Engineer: A tyrosine on one of the target's helices hydrogen-bonds to the tail of our 64-residue minibinder. The target is a bacterial glucosaminidase domain-containing protein, possibly just one domain of it.

Target sequence: MFLHYDNGPETILDEALEFHKPDTMYYEEEFLLSEAPDDYLMEALEYYNVEHKNIVYAQAILETGHFRSKVCKEYNNLFGLYNSYKGDYYKFDHWSESVVAYLNYIQYRYKPPDDYYQFLIKIGYAEDPQYVEKLKNIVKRYG

Starting binder: QKTIEEQVSELKATIRELLEEIEKMGIENPAIENQKKLLKTGSTEEGVERLKRAVSILRVLFMP

Computed backbone of the complex, before any changes:
Amino acid sequence: MFLHYDNGPETILDEALEFHKPDTMYYEEEFLLSEAPDDYLMEALEYYNVEHKNIVYAQAILETGHFRSKVCKEYNNLFGLYNSYKGDYYKFDHWSESVVAYLNYIQYRYKPPDDYYQFLIKIGYAEDPQYVEKLKNIVKRYG
Amino acid sequence: QKTIEEQVSELKATIRELLEEIEKMGIENPAIENQKKLLKTGSTEEGVERLKRAVSILRVLFMP
């Protein structure tokens, strides 16, 4: 596995460096190579520093029918992000792109520590008057 | 047919160009710093895939 036939990494400096958790990068970035958002979405939310990860995760569950919807599978769109210019949902090449789009179009208006459910109501995220109640139920189940 | 090294080099150049435009436009997004870290990606098949993803991620920031 190693860089070179090198007996030097046992020096005092390398001793500390050699035992860095070498696979931390695998956990933080493994989602970039995965086509399974249901297994890796929380990792992506952590990686991109998404606010209120549990609620945002619940939004993905609700919007995709637990990752089974056509928009999830064919558009890689986990949050039902709609492109009003095209009259269709945003289409992404990888589901992690929809996380970044969520930050760009939705969460940029959020000011911590405001209540996130009230924020979603204020911006009119969904037309369903029971949207927040549904999210709270999902958060209780998975959060 | 491009070699792995050529693909990595081209992808990194694209990432640098996108990052310059992002800065010029004043775009702010938590994902930007994560994509900068990928400029250290090595010339491997996995590295190419990671860099392609980084390019796609950065392009999301320019979607209307």
């Amino acid at each position: 596995m190693f860089l070179h036939y090198d007996n030097g990494p046992e020096t005092i400096l390398d001793e500390a460096l050699e035992f860095h958790k070498p696979d931390t990068m695998y956990y933080e970035e493994e989602f970039l190579l995965s086509e399974a958002p249901d297994d890796y979405l929380m990792e992506a939310l952590e990686y991109y520093n998404v606010e209120h990860k549990n609620i945002v995760y619940a939004q993905a569950i609700l919007e995709t029918g637990h990752f089974r919807s056509k928009v999830c599978k064919e558009y890689n769109n986990l949050f039902g992000l709609y492109n009003s210019y095209k009259g269709d949902y945003y289409k992404f090449d990888h589901w992690s792109e929809s996380v970044v789009a969520y930050l760009n179009y939705i969460q940029y208006r959020y000011k911590p520590p405001d209540d996130y459910y009230q924020f979603l109501i204020k911006i009119g995220y969904a037309e369903d008057p029971q949207y927040v109640e549904k999210l709270k139920n999902i958060v209780k189940r998975y959060g | 047919q491009k070699t792995i090294e050529e693909q990595v080099s081209e992808l990194k150049a694209t990432i640098r160009e996108l990052l310059e435009e992002i800065e010029k436009m004043g775009i702010e997004n938590p994902a930007i710093e994560n994509q900068k870290k990928l400029l250290k990606t090595g010339s491997t098949e996995e590295g190419v895939e990671r860099l392609k993803r980084a390019v796609s991620i950065l392009r999301v920031l320019f979607m209307p």

Analyst: In the model, binder helices 2 and 3 and the tail form most of the interface, and that tyrosine is target Y105. Every structure here is predicted, and every binding verdict is computed from those structures rather than measured.

Engineer: Call the best design so far the parent sequence. Binder L61, in helix 3, only grazes target V100 and N104. Might the L61I mutant be expected to bind more poorly?

Analyst: Yes, poorer binding is expected. I61 rests against V100 and makes a backbone hydrogen bond to N104, but binder M63 leaves target F92 and binder P64 loses its bond to target Y90. Isoleucine branches close to the backbone, which may disturb the neighbouring tail.

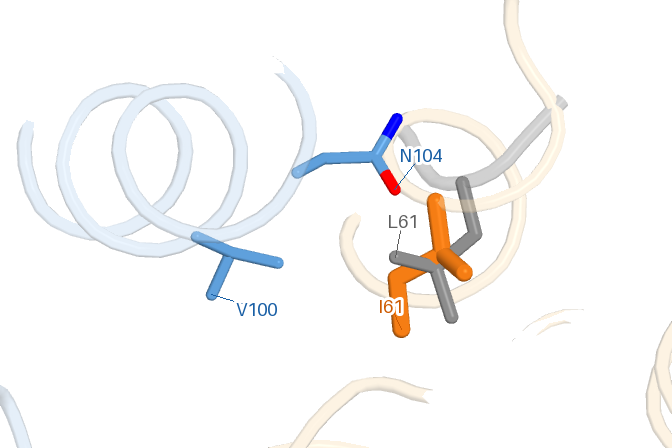
L61I beside target V100 and N104, with the old side chain gray, the new one orange and target residues blue. Only one of the repeated predictions is pictured each time, with dashes for its possible hydrogen bonds; a bond that most other predictions lack is treated as absent in the text.

Engineer: Binder E49, in helix 3, brushes target L33. Would E49L be preferred over the parent sequence?

Analyst: No, neither is predicted to bind better. Leucine settles against L33, but this hydrophobic contact apparently adds little, so E49 stays.

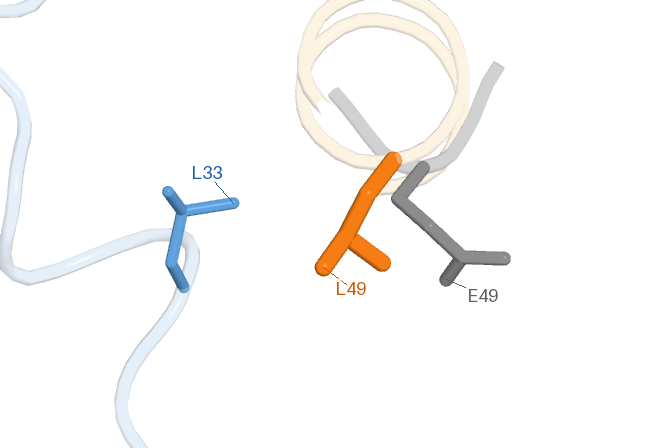
E49L with target L33.

Engineer: Binder L38, in helix 2, lightly touches target E29 and L32. Does L38D undermine what the parent sequence does well?

Analyst: Yes, it weakens predicted binding. Aspartate finds no stable partner. Binder M63 gains contact with target Y105, but hydrogen bonds from binder R50 to target E29 and binder P64 to Y105 disappear. A negative charge near E29 may be unwelcome.

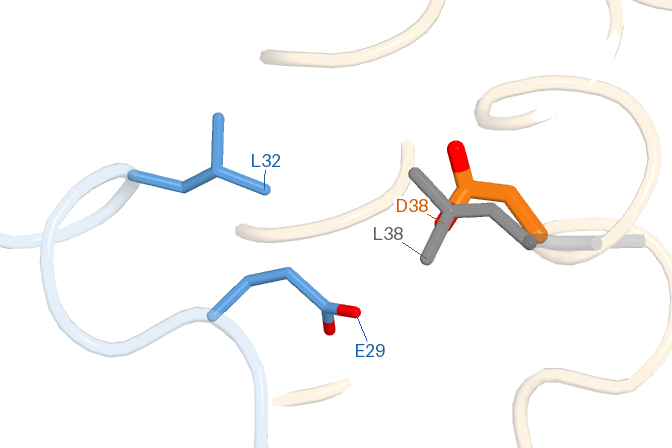
L38D with target E29 and L32.

Engineer: Binder R53, in helix 3, lies against target L32 and H94 and hydrogen-bonds to the L32 backbone. Is R53P a help, a hindrance or neither?

Analyst: A large predicted hindrance, with no reliable placement on the target. Proline removes the long side chain and, lacking a backbone amide hydrogen, probably disrupts the helix.

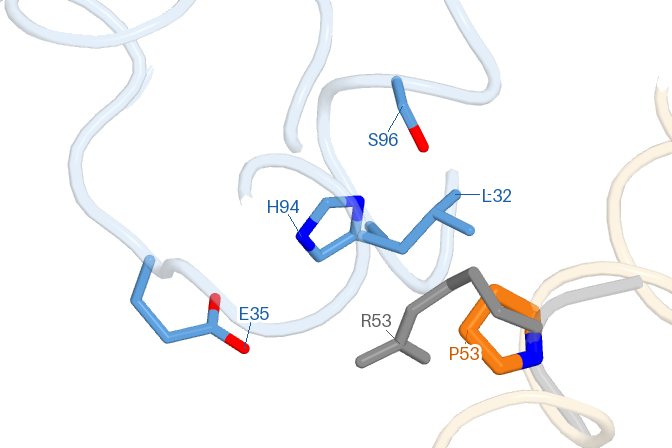
R53P overlaid on the earlier pose, with target L32, E35, H94 and S96.

Engineer: Binder R16, in helix 1, makes no consistent target contact. Might R16K bind more poorly?

Analyst: No, predicted binding is similar. Lysine finds no partner either, and presumably just preserves a charge away from the interface. R16 stays.

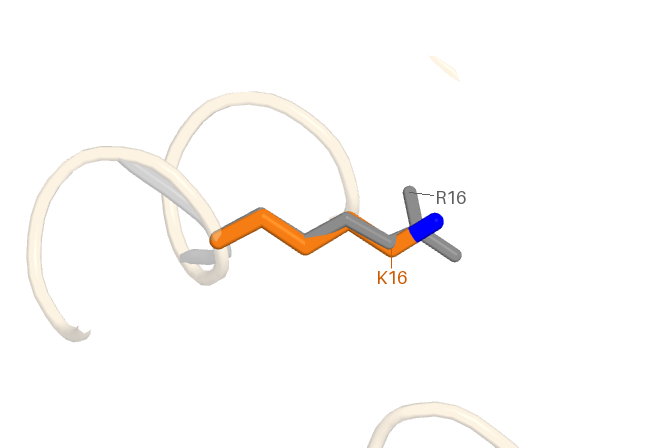
R16K with the old binder overlaid on the new pose and no target residue close enough to draw.

Engineer: In the binder's tail, M63 contacts target Y90 and F92, and its backbone bonds to target Y105. Would M63L be preferred?

Analyst: No, the two are predicted to bind about equally. Leucine loses F92 but keeps Y90 and the backbone bond, which may be enough. The parent sequence retains methionine.

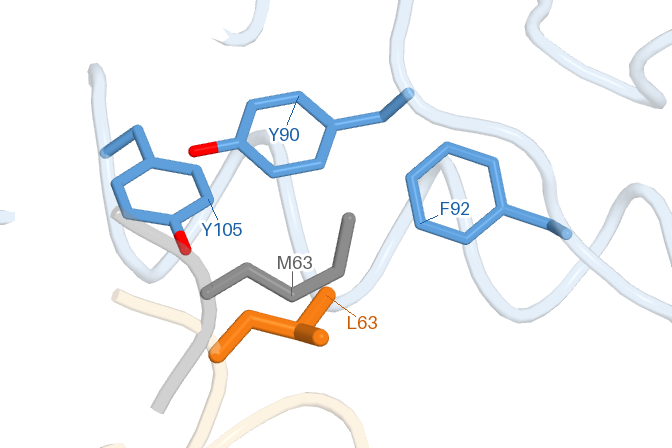
M63L with target Y90, F92 and Y105.

Engineer: Binder S56, in helix 3, hydrogen-bonds to target E97. Does S56H undermine the interface?

Analyst: Yes, severely in the prediction, leaving no trustworthy bound arrangement. An imidazole ring may be too bulky where a small hydroxyl reaches the carboxylate.

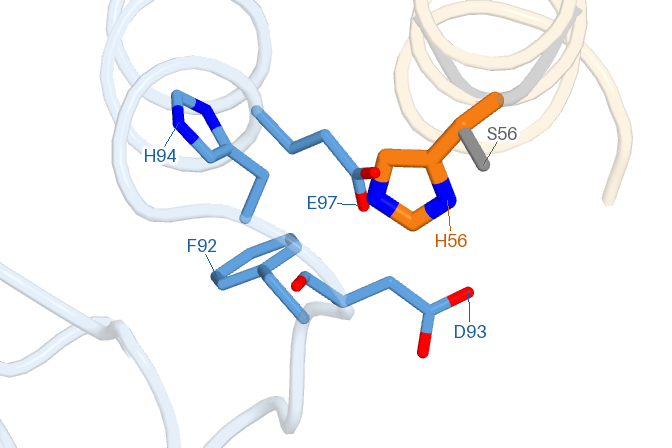
S56H overlaid on the earlier pose, with target F92, D93, H94 and E97.

Engineer: Binder N34, in helix 2, leans on target Y47 and hydrogen-bonds to its backbone. What is your verdict on N34Q?

Analyst: Neither help nor hindrance to predicted binding. Glutamine keeps both interactions, suggesting room for a longer amide. The replacement is not carried forward.

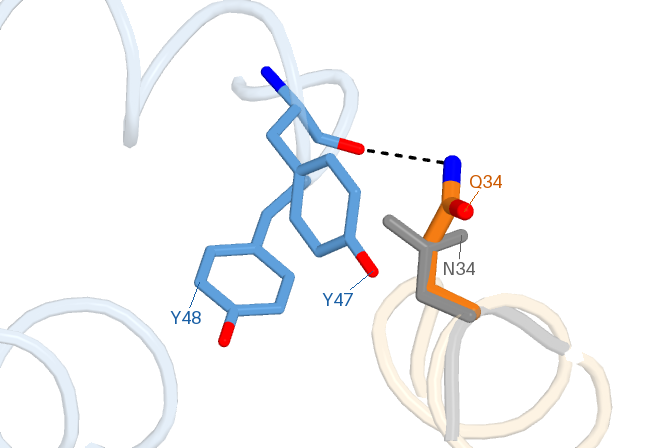
N34Q with target Y47 and Y48.

Engineer: Might N34F, at that same contact with target Y47, bind more poorly?

Analyst: Yes, weaker binding is expected. The ring meets target Y47 and Y48 but cannot make the side-chain hydrogen bond. Binder I57 also loses target E97, and binder P64 its bond to target Y105. Rigid bulk here may strain the fit elsewhere.

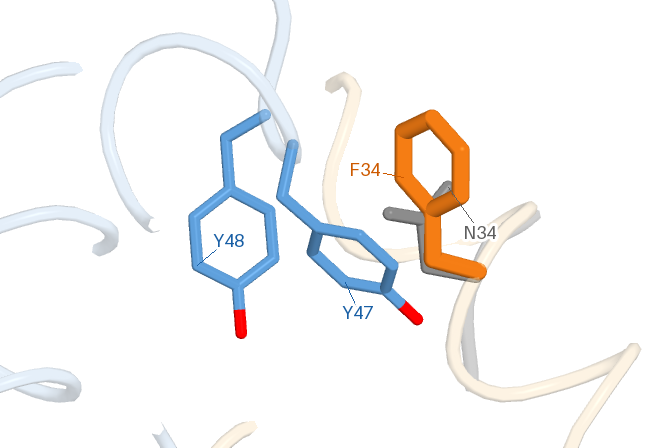
N34F with target Y47 and Y48.

Engineer: Back at binder L38, which skims target E29 and L32, would L38R be preferred?

Analyst: No, the parent sequence is predicted to bind better. Arginine only brushes those residues and target Y47, the binder moves, and its P64 loses the bond to target Y105. With either charge faring badly, simple repulsion seems an incomplete explanation at this position.

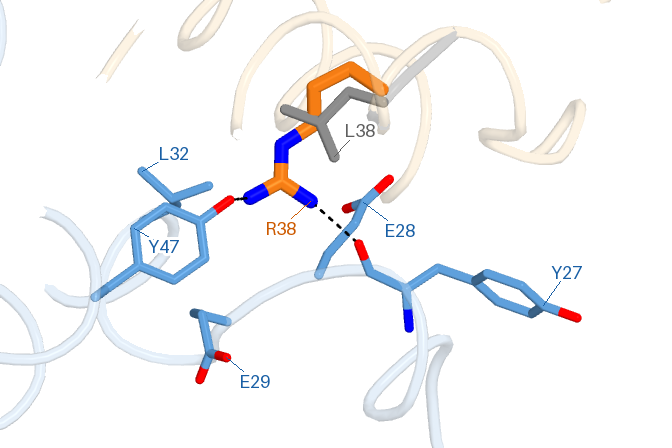
L38R with target Y27, E28, E29, L32 and Y47.

Engineer: Does L38A, at that same spot near target E29 and L32, undermine the parent sequence?

Analyst: No, it improves predicted binding and joins the parent sequence. Alanine has no steady contact, but the binder repositions. Its P30 meets target Y48, its R50 forms a salt bridge with target E28, and its N34 bonds to the side chain of target Y47 instead of the backbone. Binder N29 and E46 leave target L103 and L33, respectively. A small, neutral residue may permit this seating.

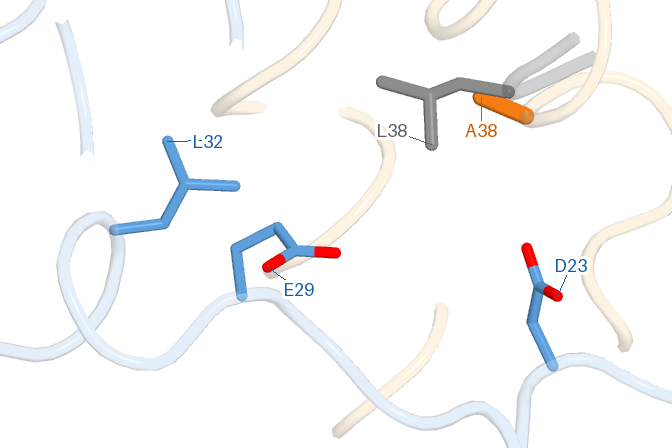
L38A with target D23, E29 and L32.

Engineer: Binder R50, in helix 3, now lies against target E28 in that salt bridge. Is R50K a help, a hindrance or neither?

Analyst: A predicted hindrance. Lysine contacts target Y27 and L33, bonding to the Y27 backbone. The binder shifts, several contacts revert to their state before L38A, and binder R53 also loses a salt bridge to E28. Positive charge alone seems insufficient.

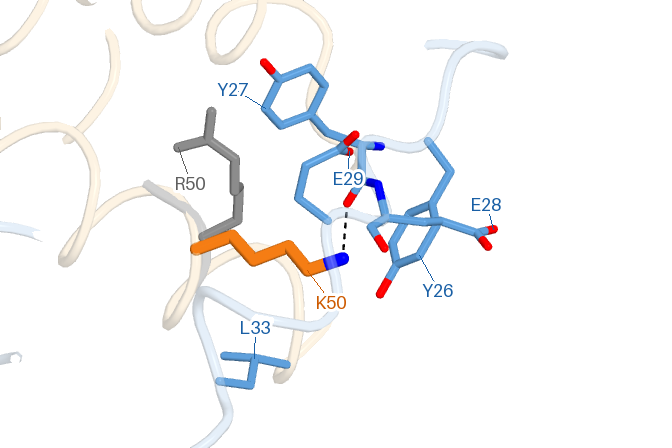
R50K with target Y26, Y27, E28, E29 and L33, the old binder overlaid on the new pose.

Engineer: Binder T41, in a loop, just reaches target D23. Might T41V bind more poorly?

Analyst: No, it is expected to bind better, and the parent sequence becomes L38A/T41V. The pose adjusts and valine rests on target Y26. Exchanging a hydroxyl for a methyl plausibly suits that aromatic surface.

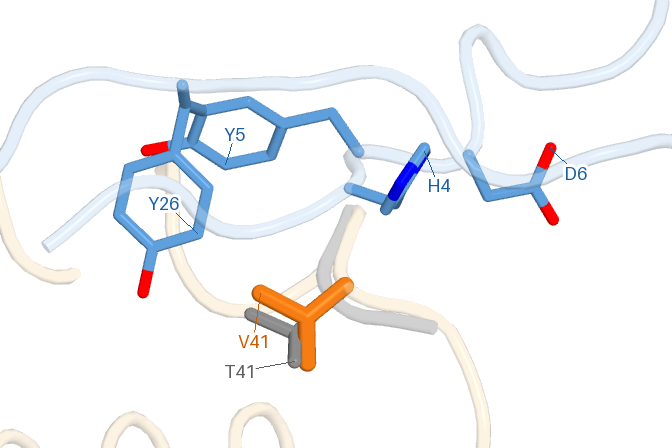
T41V with target H4, Y5, D6 and Y26, the old binder overlaid on the new pose.

Engineer: Binder F62 ends helix 3, its backbone hydrogen-bonded to target Y105. Would F62H be preferred?

Analyst: No, predicted binding strongly favors the parent sequence. Histidine holds no stable contact and the binder moves. Its L61 gains target V100 but loses a bond to Y105, its N29 loses a bond to V100, and its M63 leaves target F92. Phenylalanine may help position the helix end.

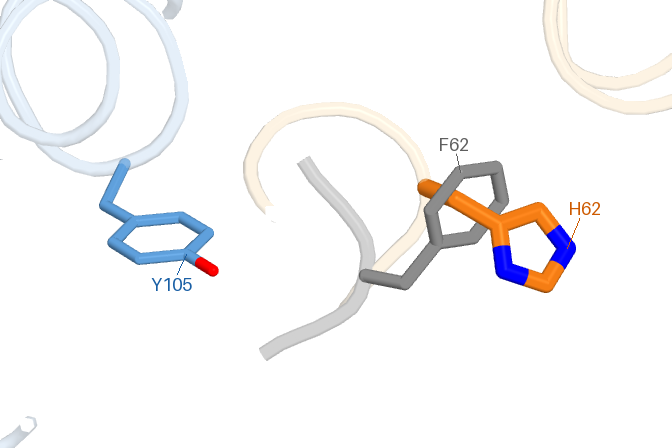
F62H with target Y105.

Engineer: Does F62Y, at the same backbone link to target Y105, undermine the interface?

Analyst: Yes, predicted binding falls sharply. The new tyrosine only grazes Y105, and binder M63 loses target A101. Both replacements suggest that a more polar ring fits poorly, though the contacts do not explain so large a penalty.

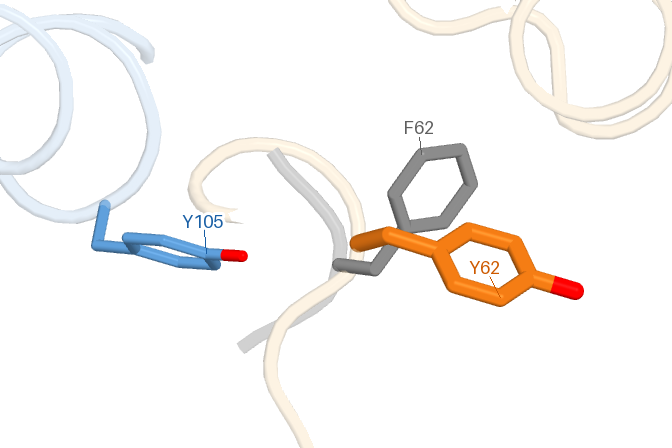
F62Y with target Y105.

Engineer: Binder L61 now sits against target N104, with a backbone bond to target Y105. What is your verdict on L61I in this parent sequence?

Analyst: A large predicted hindrance. The pose changes and the backbone bond switches to N104. Binder N29 and I57 gain target L103 and V100, respectively, but binder F62 loses its Y105 bond and binder M63 loses target A101. Again, branching near the backbone seems to unsettle the binder's end.

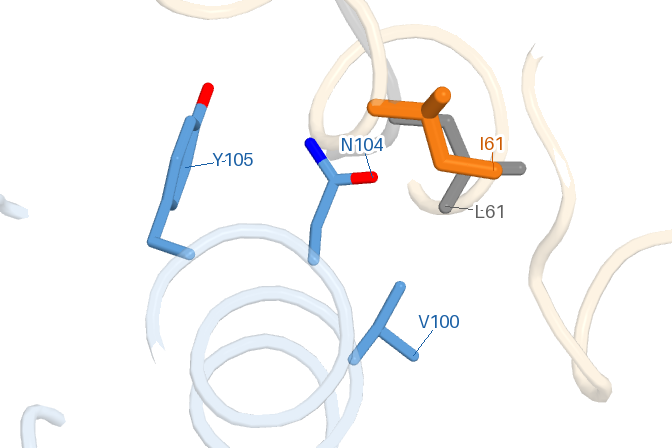
L61I with target V100, N104 and Y105.

Engineer: Binder R50 now rests on target Y26 and pairs with target E28. Might R50K bind more poorly here?

Analyst: Yes, much poorer binding is expected. Lysine again turns to target Y27 and L33. As the binder shifts, its V41 trades Y26 for Y27, its R53 loses E28, and its N29 loses the bond to target V100. Arginine's broad guanidinium group may support an arrangement that lysine cannot.

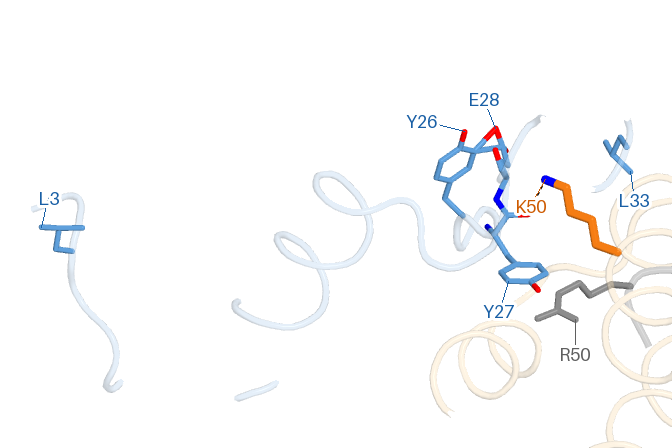
R50K with target L3, Y26, Y27, E28 and L33.

Engineer: Would R50F be preferred at that same contact with target Y26 and E28?

Analyst: No, the parent sequence is predicted to bind far better. Phenylalanine lies against target E29 and L32 and cannot form a salt bridge. In the altered pose, binder I57 gains target V100, but binder N29 loses its bond there and binder P30 leaves target Y48. The position probably needs both arginine's charge and its shape.

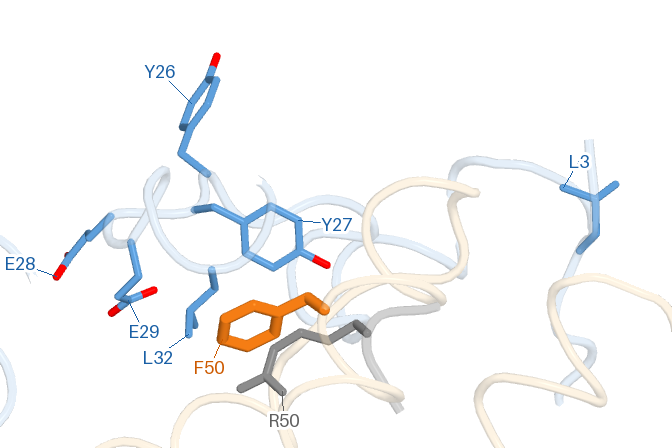
R50F with target L3, Y26, Y27, E28, E29 and L32.

Engineer: Binder N34 currently hydrogen-bonds to target Y47. Does N34K undermine what the parent sequence does well?

Analyst: No, it is predicted to build on it, and is kept. Lysine lies against Y47 and the binder resettles, bringing its R53 onto target H94 and its I57 onto target V100. A flexible chain may suit Y47 better than a rigid ring. Binder R50 and R53 both lose their bridges to target E28, so that particular pairing appears dispensable.

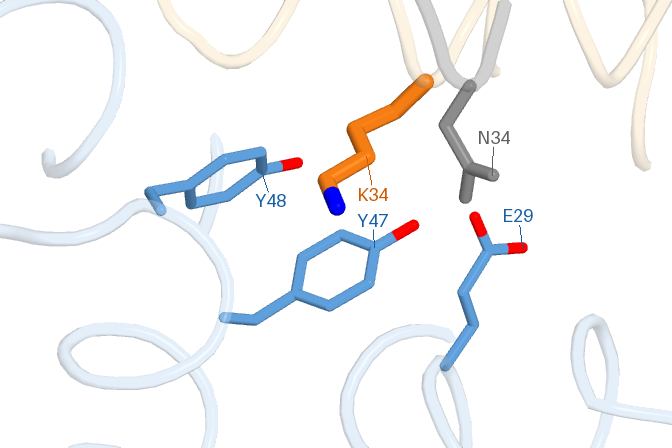
N34K with target E29, Y47 and Y48.

Engineer: Which design comes out best overall?

Analyst: N34K/L38A/T41V, with a confidently modelled interface and far better predicted binding than the start.

Final binder: QKTIEEQVSELKATIRELLEEIEKMGIENPAIEKQKKALKVGSTEEGVERLKRAVSILRVLFMP

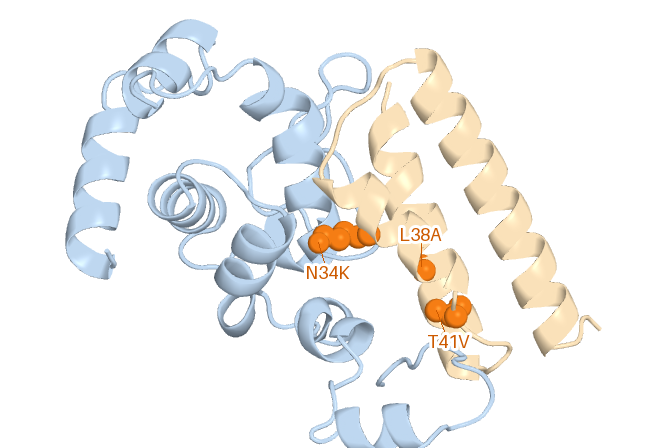
The final complex, with the target pale blue, the binder pale orange and side chains that differ from the start as orange spheres.

Engineer: What does this target want from a binder?

Analyst: The predictions favor hydrophobic cover around target V100, supplied by binder A31, I57 and V60, with binder P30 against target Y48 and L103. Along binder helix 3, they favor arginine at 50, finally paired with target E29, arginine at 53 against target L32 and H94, and a small hydroxyl at 56 bonding to target D93 and E97. Target Y105 hydrogen-bonds to the binder's backbone at 60 through 63, where leucine at 61, phenylalanine at 62 and a hydrophobic residue at 63 are favored.

Elsewhere on the binder, they favor flexible lysine at 34, small alanine at 38 and nonpolar valine at 41. They disfavor phenylalanine at 34, either charge at 38, lysine or phenylalanine at 50, proline at 53, histidine at 56, isoleucine at 61 and more polar rings at 62.